# Side-chain changes in a nanobody against a bacterial SCP2 domain-containing protein

The starting design is a 120-residue nanobody (VHH), modelled against a largely helical patch of a bacterial SCP2 domain-containing protein. The structures and binding effects described here, however plausible, are computed and not measured.

Target sequence: MTAQQIFQEKITERLKERADKILAINSIYEFKVTGEASGDSIWTLDLTQPGGKISQGSGGQAKCTVTISVNDLSDIVEKKLNPQMAFMSGKLKVVGDMGLALKLGNIL

Starting binder: EVQLAESGGGLVEPGGSLRLSCAASGRVSSIGIRGWGRQAPGKQRELVATITSGGDEEYVDSVKGRFTISRDNAKNTVYLQMNSLKPEDTAVYYCNALYQDSRHEIELSWGQGTQVTVSS

Co-folded model of the target and the binder:
């Protein structure tokens, strides 16, 4: 999958399915997706708004920044790789709030 | 810094059980995830089980139903109960921890390992 398909299709659907858990997070995540031929991309998930908001690019306001390859991110959203396992194998690198990092399973 | 020390490895027959322990010291209150990995001869190290500070457990398929991760927060220790052991479980077992250091960087620390050998 491409980063755009992952965010616009898979993560968008997950935000709808998990609306109550998403509202409780009330924070902003930034994802840097690597490994695409078109170059790295940045995605912002603003979970401070009802239903969440996905946009391309950095707003500079994220409390949790995640770096992951497009292939590993595809594996996560396709349920082939668990986010906890991705953390503990080094496939998912996080800067910022640890508590928000631990809640990524609700988003992915 | 978080330091990790594994114990409980040994030689066991197929079908047997072992319980591994991993004691943590240092910045233990900053740990978000604890886990176990293993490295068999000639293979890359693989994760087998993880547990978050909130108690969420995850396992790889090859050990589901046979291995159980658990914790004792009073002792800053996690355990891996390994049942129905098979020769393919033979490996050096390492514990790890994901934690936030004093610079607010998220770090992954590994122990030195304990040998588990499953053989007739």

Numbering is sequential along each chain, not by an antibody scheme. Binder I33 (CDR1), L47 (framework), T50 (CDR2) and N96, L98 and L108 (CDR3) surround target M88. On one side, CDR2 forms hydrogen bonds to target N82 and Q84. On the other, CDR3 covers target V94 and M98.

## Round 1: N96T and Y99D

Per the model, binding after N96T and Y99D falls far below that of the starting design. In CDR3, N96 rests on target M88 and hydrogen-bonds to its backbone, while Y99 only grazes target M98. The variant cannot be placed reliably. The shorter threonine may miss the backbone bond, but the two effects cannot be separated, and both changes are dropped.

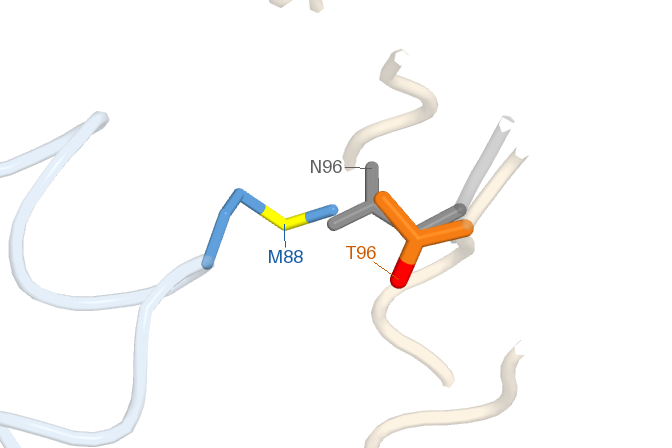
Binder N96T beside target M88, with the old side chain gray, the new one orange and the target residue blue. The close-ups each come from a single predicted structure, whose polar contacts are dashed; a bond that most other predictions lack is treated as absent in the text.

## Round 2: S53I and E58V

The form with S53I and E58V is predicted to perform better than the current lead, still the starting design. In CDR2, V58 gives up the glutamate's hydrogen bond to target N82, keeps contact with N82 and Q84, and adds M85. Binder residue 53 skims target L102 before and after. Nonpolar contact with the methionine may explain the gain, though neither change is isolated. Both are carried forward.

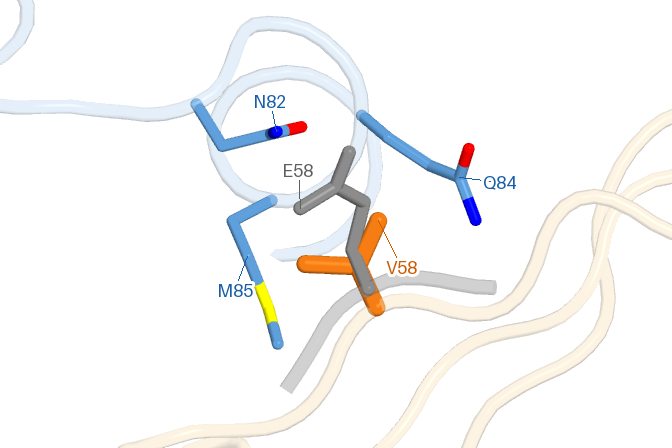
Binder E58V with target N82, Q84 and M85.

## Round 3: S30I and T52D

Together, S30I and T52D boost predicted affinity. In CDR1, I30 settles against target M98, which serine hardly reached, and binder Q100 regains contact with M98. In CDR2, D52 lies against target Q84 as threonine did and adds a hydrogen bond from its own backbone. Either fuller burial of the methionine or the new bond could help. Both changes stay.

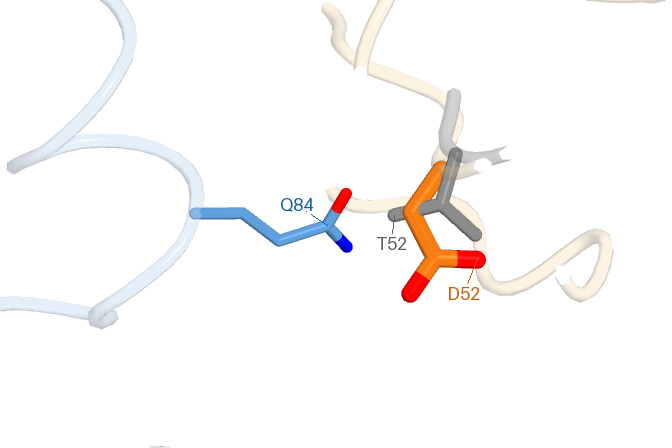
Binder T52D with target Q84.

## Round 4: I51Y and L108R

The computed binding verdict on I51Y with L108R is much worse. In the current lead, I51 (CDR2) has only marginal contact with target Q84, and L108 lies against target M88. No dependable complex emerges for the variant. A charge beside the methionine or a bulky ring within CDR2 could be responsible, and neither change is kept.

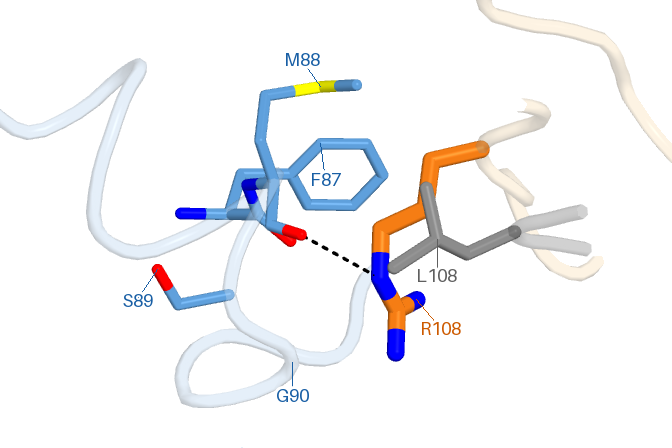
Binder L108R with target F87, M88, S89 and G90.

## Round 5: G32S and L98M

In the model, G32S and L98M render the binder far less sticky toward the target. G32 (CDR1) sits at the fringe of target M98 and L102, while L98 nestles among target F87, M88 and M98. The variant's placement is uncertain. Flexible methionine may fill this hydrophobic space less well than leucine, or serine may strain CDR1. The pair is discarded.

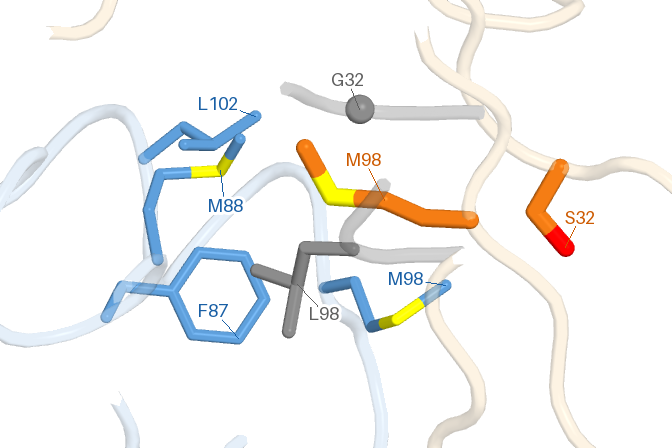
Binder L98M and G32S with target F87, M88, M98 and L102.

## Round 6: R34A and G35A

For R34A with G35A, the predicted consequence is that binding worsens sharply. Both CDR1 residues only brush target M88 in the current lead, and the variant has no trustworthy docked position, so contacts do not explain the loss. An added methyl at position 35 might crowd its neighbors. Neither change is retained.

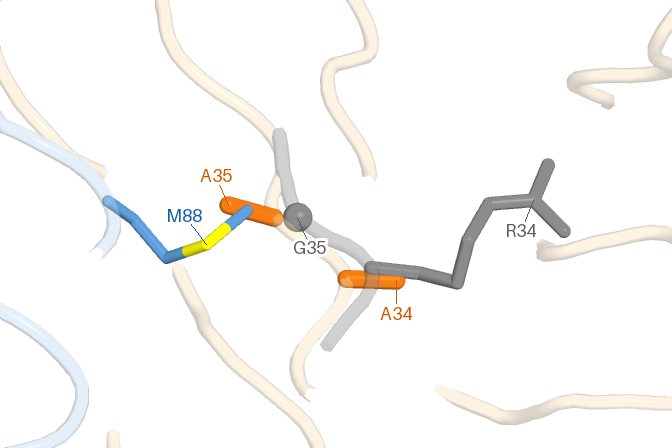
Binder G35A and R34A near target M88, with the variant laid onto the earlier design's pose.

## Round 7: I51S and L98V

Modelled binding after I51S and L98V moves steeply downward from the current lead. The variant again lacks a reliable placement. Valine may be too short to span target F87, M88 and M98 as L98 does. Alternatively, I51, which scarcely meets target Q84, may support the binder's fold. Both original residues stay.

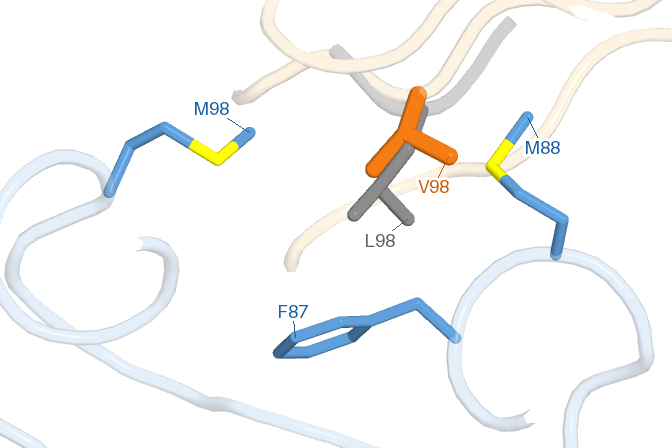
Binder L98V with target F87, M88 and M98, with the variant laid onto the earlier design's pose.

## Round 8: Y99A

Against the target, the Y99A form is expected to perform on a par with the current lead. Tyrosine and alanine alike only graze target M98, so the ring appears dispensable. This casts some suspicion on N96T in round 1, although aspartate at position 99 could carry its own cost. Y99A is not adopted.

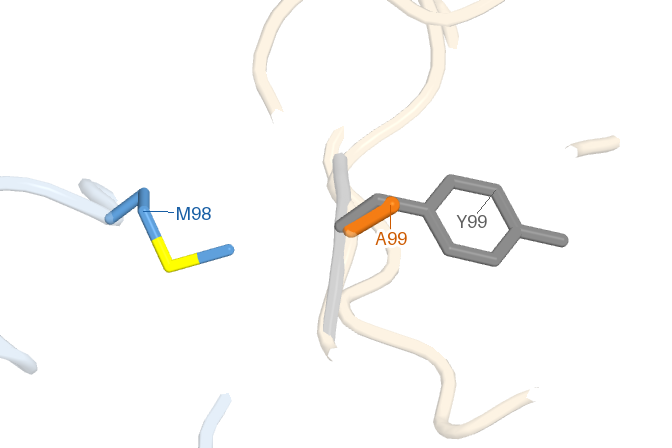
Binder Y99A with target M98.

## Round 9: T50I

The T50I change severely compromises predicted affinity. Isoleucine keeps threonine's contacts with target M85 and M88 and also presses on Q84. Around it, however, binder I33 loses target F87, binder V58 loses target Q84, and the backbone of binder D56 no longer bonds to Q84. The larger side chain seems to push its neighbors off the target. T50 stays.

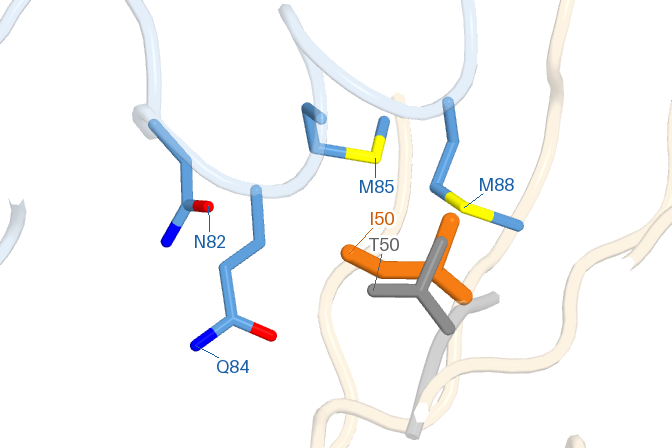
Binder T50I with target N82, Q84, M85 and M88.

## Round 10: V58D

With V58D in the binder, the predicted verdict is greatly worsened binding. Aspartate hydrogen-bonds to target N82 and still meets M85, but lacks valine's packing against N82 and Q84. Target Q84 also loses its packing with binder D52 and its bond to the D56 backbone. A nonpolar side chain seems to suit this spot better than a hydrogen-bonding acid, consistent with round 2. V58 stays.

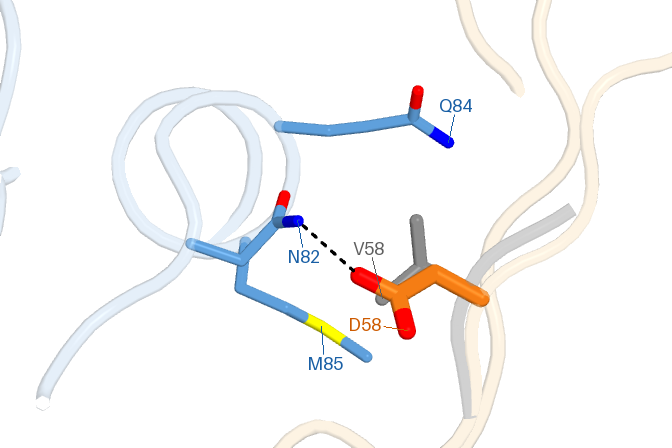
Binder V58D with target N82, Q84 and M85.

## Round 11: R34M

As modelled, R34M makes the binder stickier toward the target. Both arginine and methionine barely reach target M88, so direct contacts do not explain the gain. An uncharged side chain may support CDR1 better. The result also suggests that losing arginine was not in itself the trouble in round 6. R34M joins the current lead.

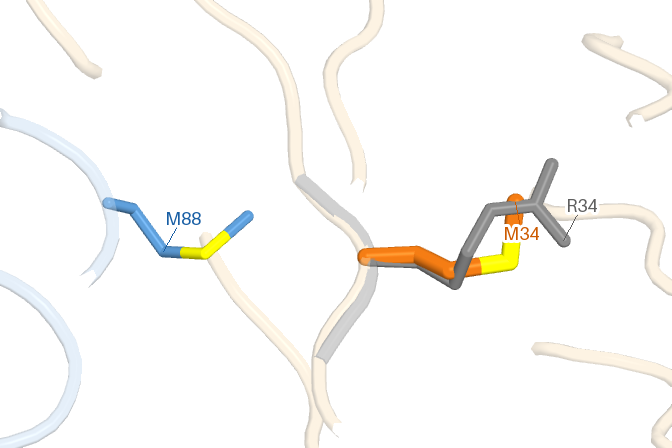
Binder R34M with target M88.

## Round 12: E57P and E105V

The computed consequence of E57P and E105V is that binding holds. Neither E57 (CDR2) nor E105 (CDR3) engages the target persistently. Afterward, P57 just brushes target Q84 and V105 still has no lasting contact. Both positions appear peripheral, and the current lead is unchanged.

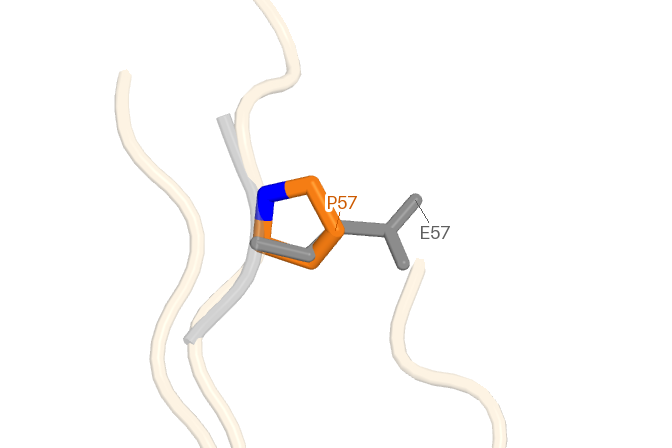
Binder E57P, with no target residue close enough to be drawn.

## Round 13: I33L and I53V

Per the model, binding after I33L and I53V moves downward. L33 meets the same target residues as isoleucine, namely Q84, F87, M88 and L102, and V53 remains at the edge of target L102. Binder D52 loses its packing against Q84. Altered branching at position 33 may loosen the fit, but I53V could contribute. Both are dropped.

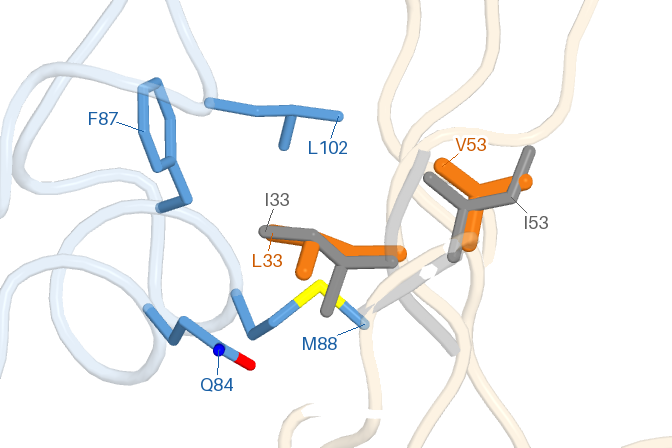
Binder I33L and I53V with target Q84, F87, M88 and L102.

## Round 14: D56L and Y99V

The form with D56L and Y99V is predicted to perform about as well as the current lead. L56 in CDR2 preserves the hydrogen bond to target Q84, presumably because it comes from the binder's backbone. V99, like tyrosine, skims target M98. Binder T50 gains packing against Q84 as D52 loses it, and binder Q100 bonds to the M98 backbone. These shifts may cancel, and neither change is adopted.

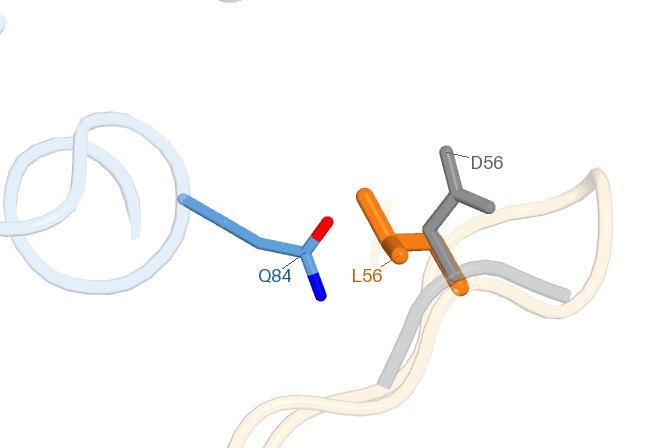
Binder D56L with target Q84.

## Round 15: G32N

The G32N change reduces predicted affinity. Where glycine only approached target M98 and L102, asparagine lies against M98, but binder I30 loses that contact. Binder T50 gains packing and a backbone hydrogen bond with target Q84, while D52 loses its packing there. A side chain at position 32 may displace CDR1, which would also fit round 5. G32 stays.

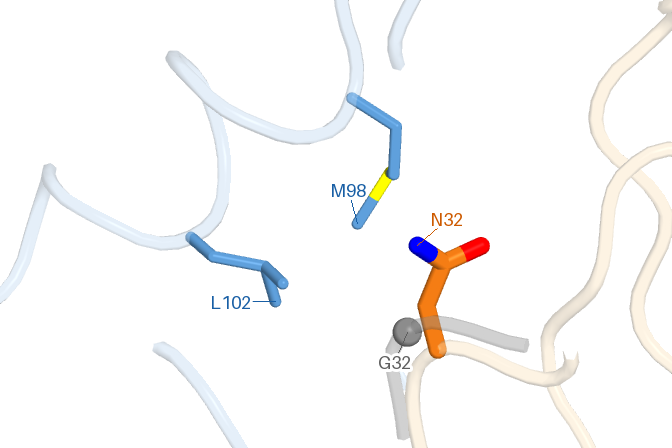
Binder G32N with target M98 and L102.

## Round 16: Y99R and L108R

The modelled verdict on Y99R with L108R is worsened binding. R99 stays marginal to target M98. R108 trades leucine's packing against target M88 for hydrogen bonds to the backbone of F87 and M88, and binder N96 loses its own bond there. Binder I30 and L98 both come away from M98, although Q100 bonds to its backbone and I106 gains target F87. The new contacts apparently fail to repay the lost ones, but neither change is isolated. Both are dropped.

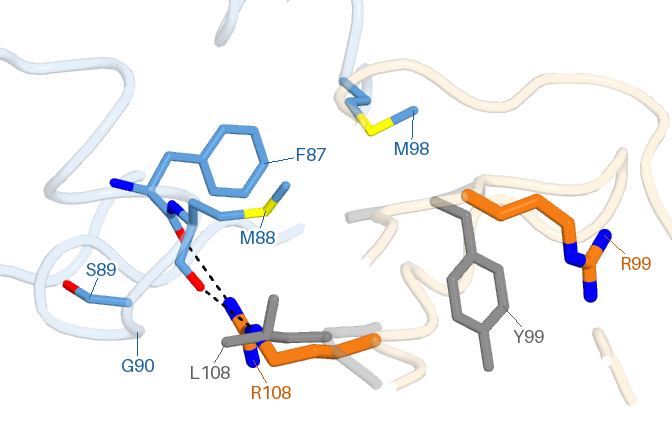
Binder L108R and Y99R with target F87, M88, S89, G90 and M98.

## The design with S30I, R34M, T52D, S53I and E58V

The best design is the lead from round 11. It is predicted to bind far better than the start, with a confidently modelled interface.

Final binder: EVQLAESGGGLVEPGGSLRLSCAASGRVSIIGIMGWGRQAPGKQRELVATIDIGGDEVYVDSVKGRFTISRDNAKNTVYLQMNSLKPEDTAVYYCNALYQDSRHEIELSWGQGTQVTVSS

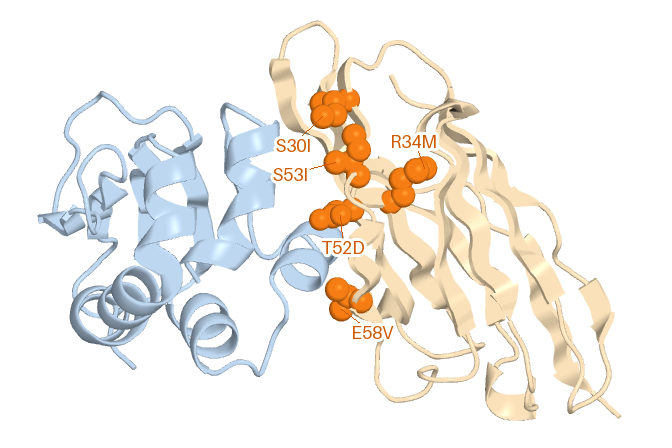
The final complex, with the target pale blue, the binder pale orange and side chains that differ from the start as orange spheres.

## What the target wants

The predictions favor close hydrophobic cover of target M85, F87, M88 and M98. Binder I33, L47, L98 and L108 supply it centrally, with I30, V58 and I106 at the flanks. Polar anchors complete the site: binder T50 and the D56 backbone bond to target Q84, with D52 alongside, while N96 and Q100 bond to the backbone of target M88 and G96, respectively. Methionine is favored over arginine at binder position 34, and positions 56, 57, 99 and 105 appear tolerant.

The predictions argue against isoleucine in place of the small, polar T50, an acid at position 58 and a side chain on G32. From paired changes only, they also caution against replacing binder I33, G35, I51, N96 or L98, and against exchanging the nonpolar L108 for arginine.